A phenylalanine on a loop of the target, a bacterial TfoX family protein, sits where the CDR1 and CDR3 loops of the starting nanobody meet. Every structure here is predicted, and every binding outcome is inferred from those structures rather than measured.

Target: MLTPEAVERLLATLNAARPVASRKMFGGVGLYCDGAFFGVIDDDLLYLKSDAETDPTYDGEDAAPWVLPQGPMPYRQIVPAILADSEKLGERIDMAVEIWRRKNAKKKPRQGK

Starting nanobody: QVQLQESGGGLVQAGGSLRLSCAASERTSDFFMTGWFRQGPGKEREFAAAIFEALDDDYYADSVKGRFTISRDNDKNTVYLQMNSLKPDDTAVYYCAAQYARYDEEGGKKEFTFYWGQGTQVTVSS

Computed backbone of the complex, before any changes:
Amino acid sequence: MLTPEAVERLLATLNAARPVASRKMFGGVGLYCDGAFFGVIDDDLLYLKSDAETDPTYDGEDAAPWVLPQGPMPYRQIVPAILADSEKLGERIDMAVEIWRRKNAKKKPRQGK
Amino acid sequence: QVQLQESGGGLVQAGGSLRLSCAASERTSDFFMTGWFRQGPGKEREFAAAIFEALDDDYYADSVKGRFTISRDNDKNTVYLQMNSLKPDDTAVYYCAAQYARYDEEGGKKEFTFYWGQGTQVTVSS
């Protein structure tokens, strides 16, 4: 479920940390920074891309994975303490963007709307 | 309803390559996910590789990373799985899958519907 007011506040919080573009997707919001898809908003929660290098940081916070019918996706919840700390949130966005860049070094980034 | 037709399976020696195709009756960019699952002898069906258009991402199971490549041709509504460096453990029925997601505003629920092809056999001899 997406609550428009909650999504608007999340986008404002994200943009205070880094320039973020967004795009609606089926029941959620896709998030782009500098052309890199780095995260999603689903059920009014924020999830950022994560991998083997960054998972330990999220595990230390009990950050839940984003789960779809096929199983857990490589995305982790931004818990309230991190969401409230713009500097740390910016670092998490940078981590997620870097994962996208390593995976897509030869591709053009997609732009959000 | 969405129809998916796989082709390209067969018998290949270890180290060889195959390319699977999945032709969809609708544009593949309209799905949340289009990709491939596989079921080996005595195993449960498992995820292999997919394009998640909504996430601007391709995702691979660890067991196939670096050897399999998913791609698509939007003009033909077709996704491909290029399988290189095949191993006997890759022997399986490979199923094309498409995942459609619908948000039910009335109930506040997301509904996921999977469409499956009939499968194509890949056999890798040692």

Numbering runs sequentially along each chain and follows no antibody scheme. The phenylalanine is target Phe26, which lies against binder Phe32 and Ala101. In CDR2, binder Leu55 rests on a hydrophobic patch of target Met25, Phe37 and Trp66, while the aspartates that follow it face basic residues. Each mutant is compared with the parent, meaning the best design so far.

## Mutant 1

Swapping CDR3 tyrosine 103 to arginine is predicted to boost binding. The tyrosine lies against target Met1 and Gly27 and hydrogen-bonds to the Leu2 backbone. Arginine covers the same area, bonds to the Gly27 backbone instead, and adds salt bridges to target Asp42 and Asp43. Matching this acidic patch probably explains the gain, and the mutant becomes the parent.

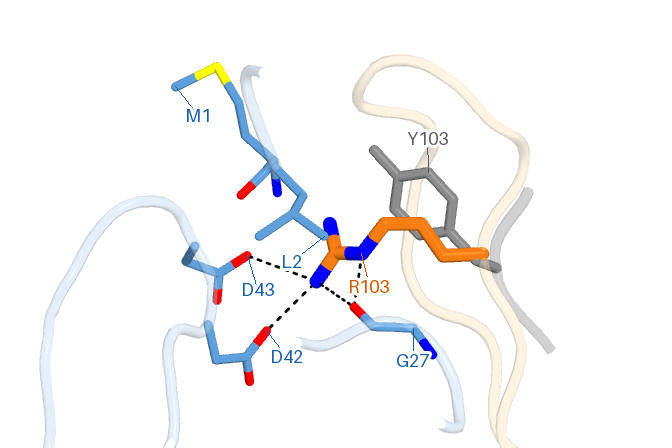
Tyrosine 103 to arginine, with the old side chain gray, the new one orange, and target Met1, Leu2, Gly27, Asp42 and Asp43 blue. Here and below, any dashes link polar atoms that lie close in one sampled model; some don't hold up in repeat predictions, and the text doesn't count them.

## Mutant 2

Methionine 33 to glutamate in CDR1, with alanine 101 to glycine in CDR3, ranks far lower. In the parent, Met33 only grazes target Gln70, and Ala101 rests on target Phe26. The mutant cannot be placed reliably on the target, so its contacts offer no explanation. Either the new charge or the looser loop could be responsible.

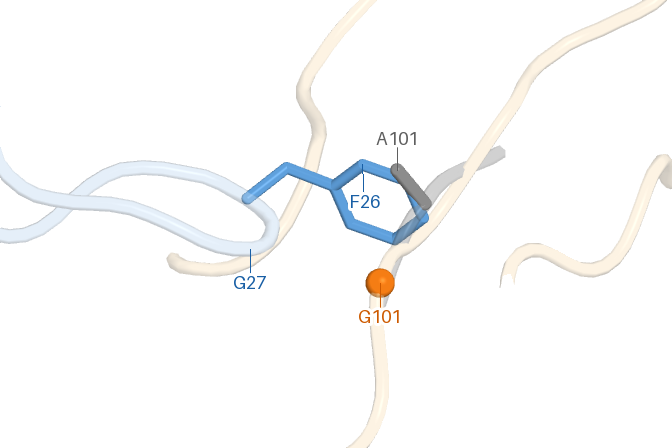
Alanine 101 to glycine, beside target Phe26 and Gly27.

## Mutant 3

Methionine 33 to tyrosine plus alanine 101 to aspartate is strongly disfavored by the calculation. Again no trustworthy complex emerges. A carboxylate would plausibly suit the ring of target Phe26 less than a methyl group does, and binder Met33 may support the nanobody's own structure, but the effects cannot be separated. The parent keeps Met33 and Ala101.

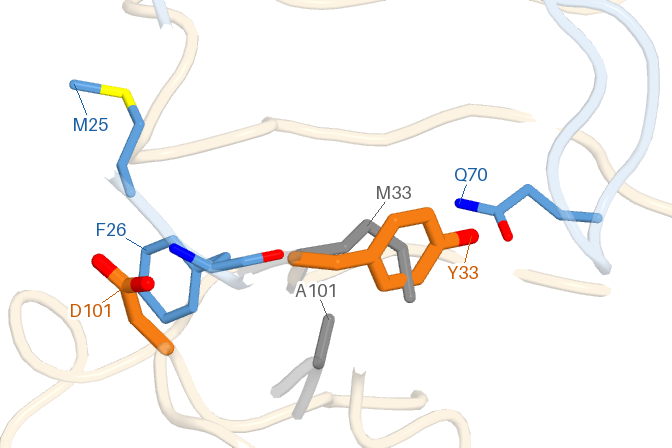
Methionine 33 to tyrosine and alanine 101 to aspartate, overlaid on the parent's pose near target Met25, Phe26 and Gln70.

## Mutant 4

Changing CDR2 aspartate 57 to tyrosine is expected to reduce affinity. The aspartate forms salt bridges with target Lys49 and Lys103, whereas the tyrosine leans on target Met73 and Pro74. Nearby backbone hydrogen bonds rearrange, and binder Tyr59 loses its contact with Pro74. The new packing apparently cannot repay the lost charge pairing, so Asp57 stays.

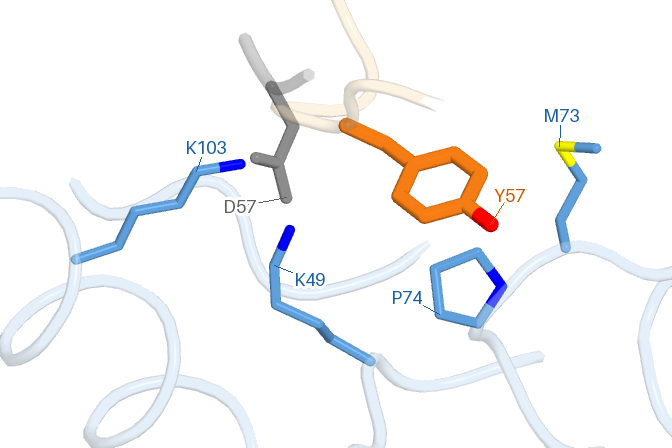
Aspartate 57 to tyrosine, among target Lys49, Met73, Pro74 and Lys103.

## Mutant 5

A CDR3 mutant combining arginine 103 to glutamine with phenylalanine 114 to tyrosine is inferior by the score. Gln103 makes no lasting contact, giving up the salt bridges to target Asp42 and Asp43. Position 114 trades packing against target Pro69 for a hydrogen bond to Gln70, and binder Ala54 leaves target Phe26. Losing the charge fits the lesson of mutant 1, though either swap may contribute. Neither is kept.

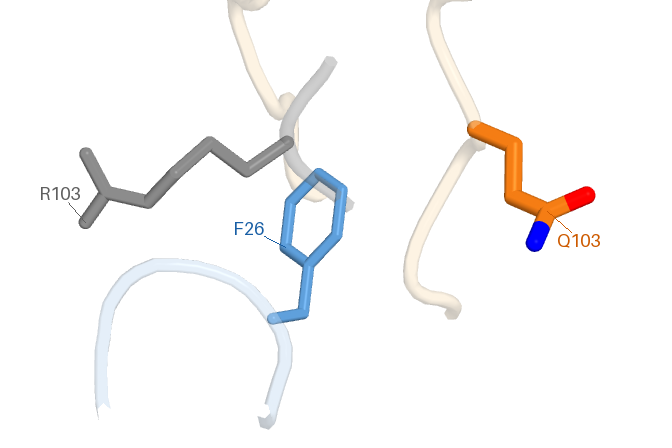
Arginine 103 to glutamine near target Phe26, with the parent overlaid on the mutant's pose.

## Mutant 6

Phenylalanine 31 to tyrosine in CDR1, together with phenylalanine 112 to tyrosine in CDR3, ranks higher. The contacts do not show why. Residue 31 still only brushes target Phe26, residue 112 still lies on target Leu68 and Pro69, and binder Phe52 even loses its contact with target Gln70. Both tyrosines pass into the new parent.

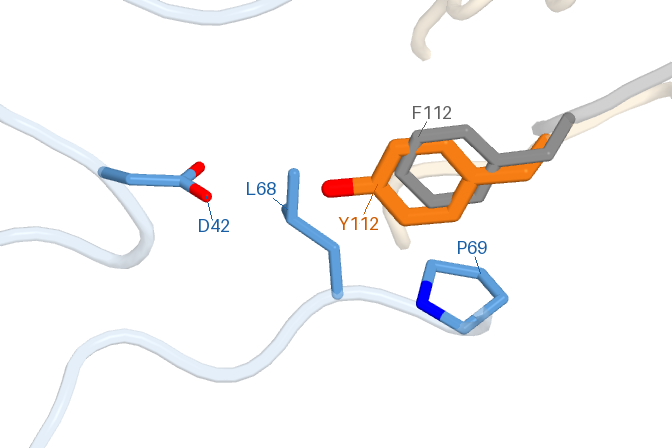
Phenylalanine 112 to tyrosine, with target Asp42, Leu68 and Pro69.

## Mutant 7

The swap of CDR2 tyrosine 59 to leucine is favored by the calculation. Leucine gives up hydrogen bonds to target Lys49 and Tyr75 but keeps the packing against Met73 and Pro74, while binder Glu106 gains contact with target Pro4. Nonpolar contact may be what matters here, since an interface hydrogen bond often only replaces one made with water. Leu59 is carried forward.

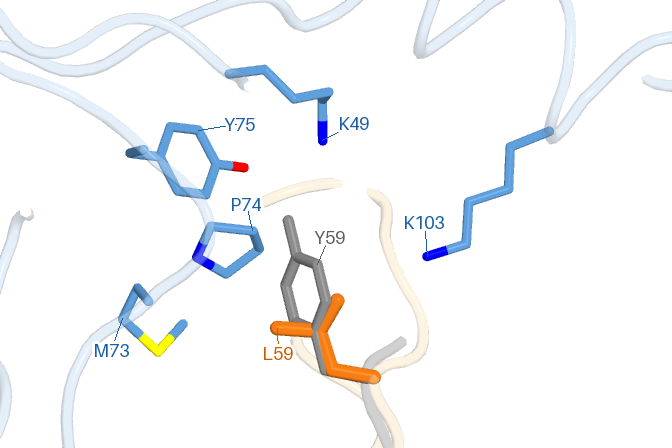
Tyrosine 59 to leucine, near target Lys49, Met73, Pro74 and Tyr75.

## Mutant 8

Tyrosine 112 to phenylalanine with phenylalanine 114 to tryptophan ranks about level with the parent. Either ring at 112 covers target Leu68 and Pro69, while the contact at 114 moves from target Pro69 to Gln70. This target loop seems to accept different aromatic partners. The parent is unchanged.

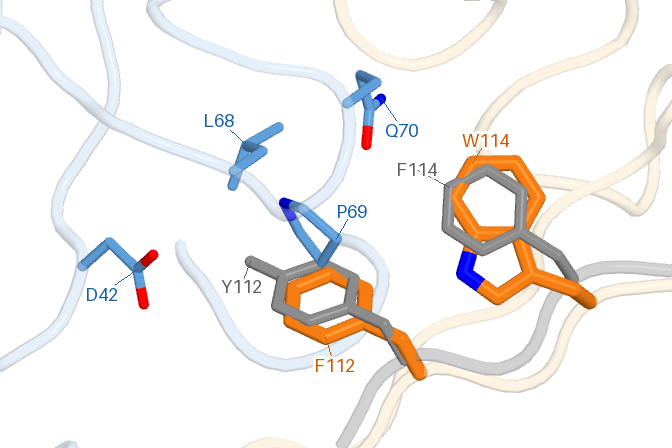
Tyrosine 112 to phenylalanine and phenylalanine 114 to tryptophan, along target Leu68, Pro69 and Gln70.

## Mutant 9

Taking CDR2 aspartate 58 to glycine is predicted to diminish binding. The backbone hydrogen bond to target Lys103 survives, but neighboring binder Asp57 no longer packs against that lysine. Glycine may loosen a stretch that has to hold its neighbors in position. Asp58 is retained.

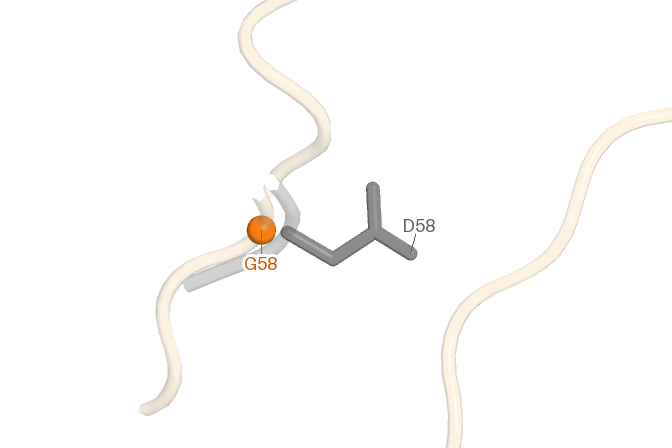
Aspartate 58 to glycine, with no target residue close enough to be drawn.

## Mutant 10

Glutamate 106 to tyrosine in CDR3 leaves predicted binding essentially unchanged. The glutamate touches target Pro4, whereas the tyrosine finds no steady partner. That contact therefore appears to be worth little, and the parent stands.

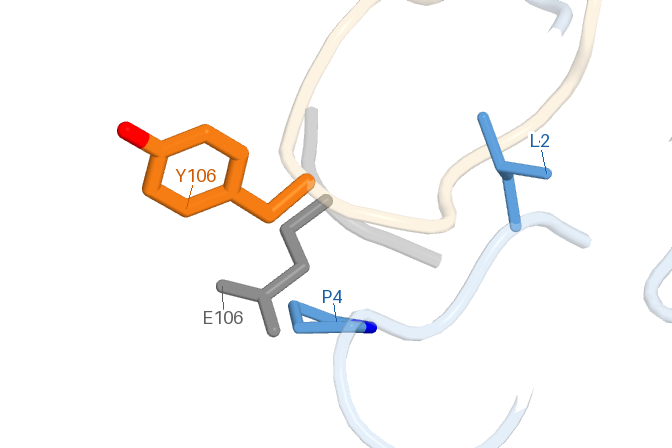
Glutamate 106 to tyrosine, near target Leu2 and Pro4.

## Mutant 11

With aspartate 30 to asparagine in CDR1 and phenylalanine 52 to tyrosine in CDR2, the design is superior by the score. Residue 30 skims target Phe26 before and after. Tyr52 keeps the ring against target Met73 and adds a hydrogen bond to target Gln70. That bond is a plausible cause, although removing the charge at 30 could also count. Both swaps join the parent.

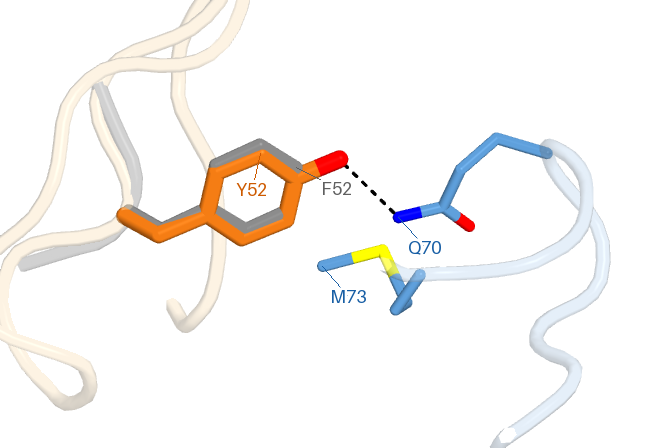
Phenylalanine 52 to tyrosine, beside target Gln70 and Met73.

## Mutant 12

Leucine 59 to glycine, paired with CDR3 glycine 107 to proline, is expected to reduce affinity sharply. Gly59 has no side chain to cover target Met73 and Pro74, while Pro107 settles on target Met1, which the glycine hardly reaches. Binder Asp58 gains a salt bridge to target Lys103, and binder Phe114 leaves target Gln70. Lost packing, a constrained CDR3 or both may be to blame, and the pair is dropped.

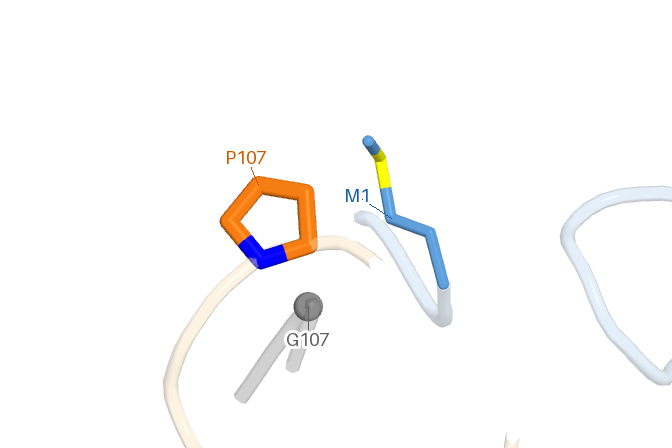
Glycine 107 to proline near target Met1, with the parent overlaid on the mutant's pose.

## Mutant 13

Swapping glutamate 106 to arginine is neither favored nor disfavored by the calculation. Arginine loses the contact with target Pro4 and forms no stable replacement, and binder Phe114 slips off target Gln70. Tolerance of a reversed charge again suggests that 106 is peripheral. The parent keeps its glutamate.

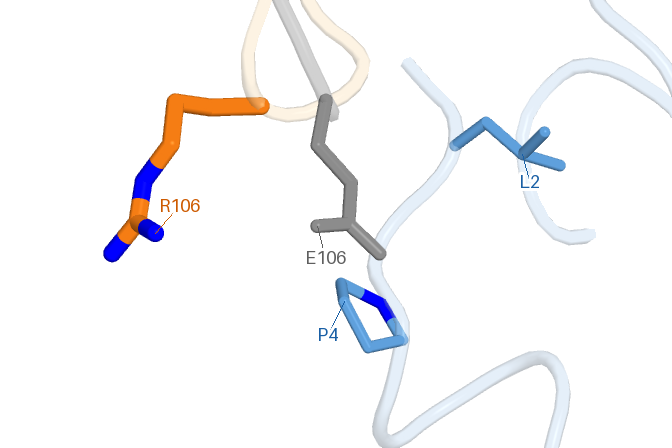
Glutamate 106 to arginine, near target Leu2 and Pro4.

## Mutant 14

Returning leucine 59 to tyrosine and arginine 103 to tyrosine ranks lower. Tyr59 recovers its hydrogen bonds to target Lys49 and Tyr75. Tyr103 hydrogen-bonds to target Asp42 and the Asp43 backbone, but cannot form arginine's salt bridges. New links from binder Asp58 to target Lys103 and from binder Gly108 to target Met1 do not rescue it. The result agrees with mutants 1 and 7, so Leu59 and Arg103 remain.

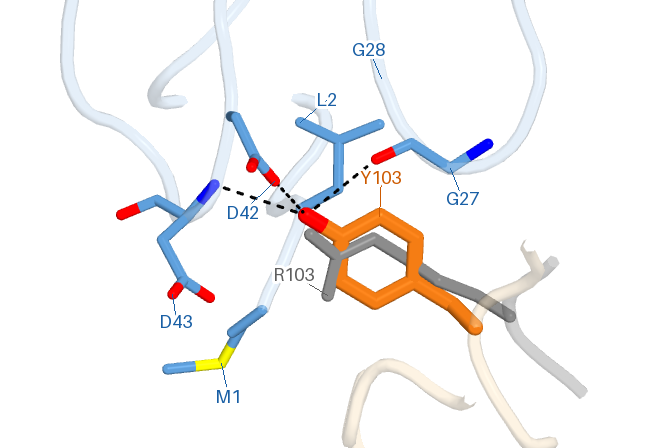
Arginine 103 to tyrosine, among target Met1, Leu2, Gly27, Asp42 and Asp43.

## Mutant 15

Leucine 55 to tryptophan is predicted to diminish binding greatly. Leucine nestles among target Met25, Phe37, Trp66 and Tyr75, whereas tryptophan leaves Met25 and reaches Met73. New backbone hydrogen bonds appear, but binder Ala54 loses target Phe26, and binder Asp56 loses its bond to target Trp100. The indole is probably too bulky for the pocket and displaces CDR2. Leu55 stays.

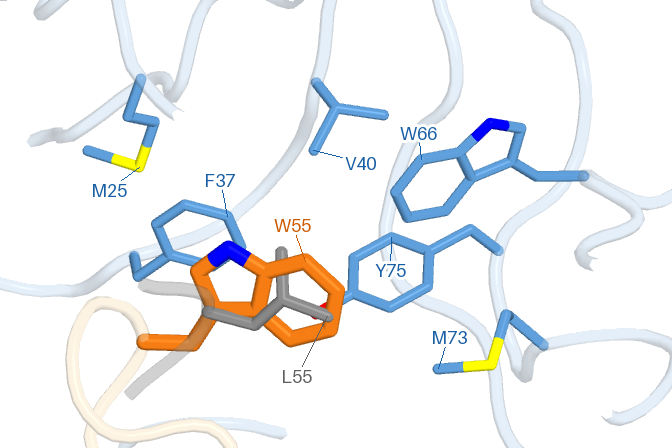
Leucine 55 to tryptophan, among target Met25, Phe37, Val40, Trp66, Met73 and Tyr75.

## Mutant 16

Lengthening CDR2 aspartate 56 to glutamate gives a design comparable by the score. Both acids lie against target Phe37 and hydrogen-bond to target Trp100. The extra methylene seems to be accommodated, although binder Asp58 loses its backbone bond to target Lys103. The swap is not adopted.

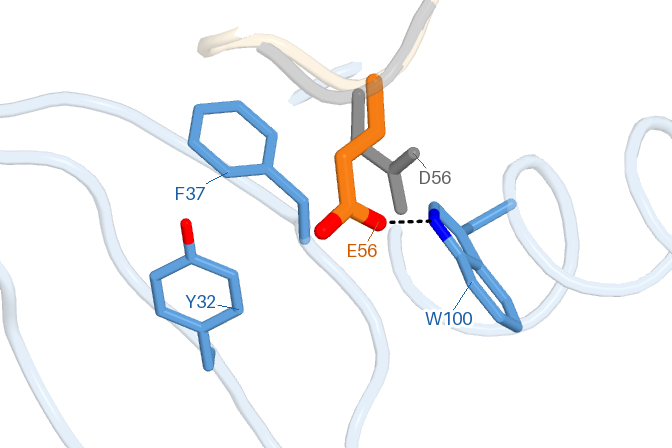
Aspartate 56 to glutamate, with target Tyr32, Phe37 and Trp100.

## Mutant 17

Alanine 101 to proline is expected to leave affinity much as it is. Proline, also compact and nonpolar, keeps the contact with target Phe26. Binder Phe47 takes over from Phe114 against target Gln70, and binder Glu106 drifts from target Pro4. With no clear gain, the parent retains alanine.

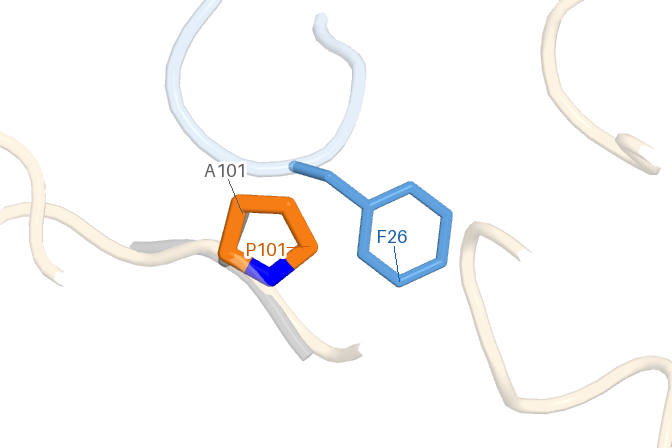
Alanine 101 to proline, beside target Phe26.

## Mutant 18

Changing CDR1 phenylalanine 32 to glutamate is far inferior by the score. The ring spans target Phe26 and Leu68, whereas glutamate reaches only Phe26, and binder Phe114 also loses target Gln70. Placing a charge on this greasy surface probably costs both packing and hydration. Phe32 is kept.

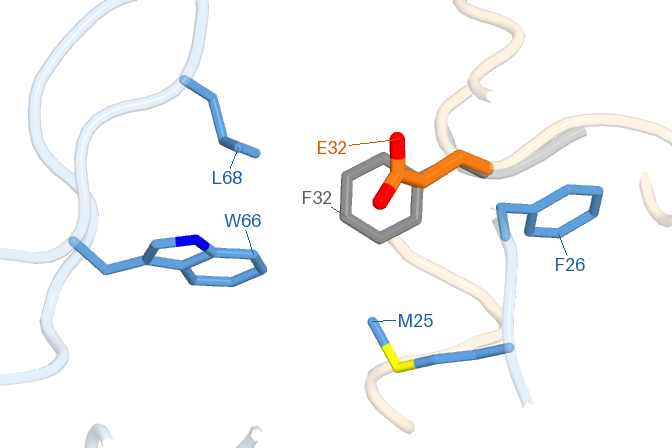
Phenylalanine 32 to glutamate, near target Met25, Phe26, Trp66 and Leu68.

## What the predictions favor

The best design is mutant 11, which ranks far higher than the start. It carries Asn30, Tyr31, Tyr52, Leu59, Arg103 and Tyr112.

Final nanobody: QVQLQESGGGLVQAGGSLRLSCAASERTSNYFMTGWFRQGPGKEREFAAAIYEALDDDLYADSVKGRFTISRDNDKNTVYLQMNSLKPDDTAVYYCAAQYARRDEEGGKKEYTFYWGQGTQVTVSS

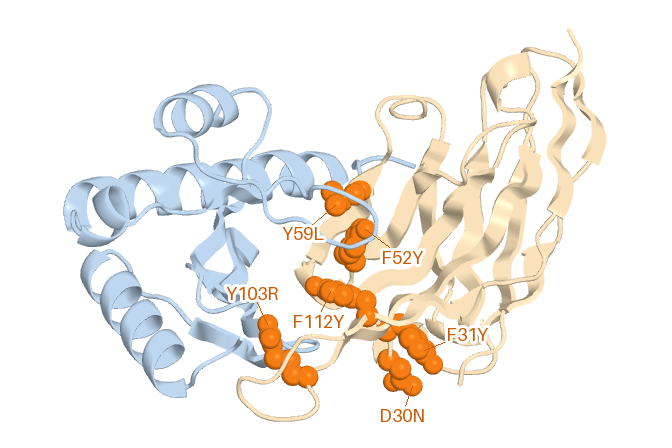
The final complex, with the target pale blue, the binder pale orange and the side chains that differ from the start as orange spheres.

The predictions favor a closely fitted nonpolar center. Binder Phe32 spans target Phe26 and Leu68, a compact alanine or proline at 101 meets Phe26, and Leu55 fills the pocket of target Met25, Phe37, Trp66 and Tyr75. At binder position 59, leucine suits target Met73 and Pro74 better than tyrosine does. Aromatic residues at binder 52, 112 and 114 line the target loop from Leu68 to Met73, though the tyrosines at 52 and 112 are supported only by paired swaps.

Around that center, the calculation prefers complementary charges: arginine at binder 103 for target Asp42 and Asp43, and aspartate at binder 57 for target Lys49 and Lys103. Either acid serves at binder 56, and position 106 tolerates every side chain tried.

The changes it disfavors are a bulky ring at 55, an acid at 32, glycine at 58, and neutral replacements for the charges at 57 and 103. The joint swaps tried at 33 and 101, and at 59 and 107, are also heavily penalized. On this target, extra hydrogen bonds are not predicted to make up for a poor fit or a lost charge pair.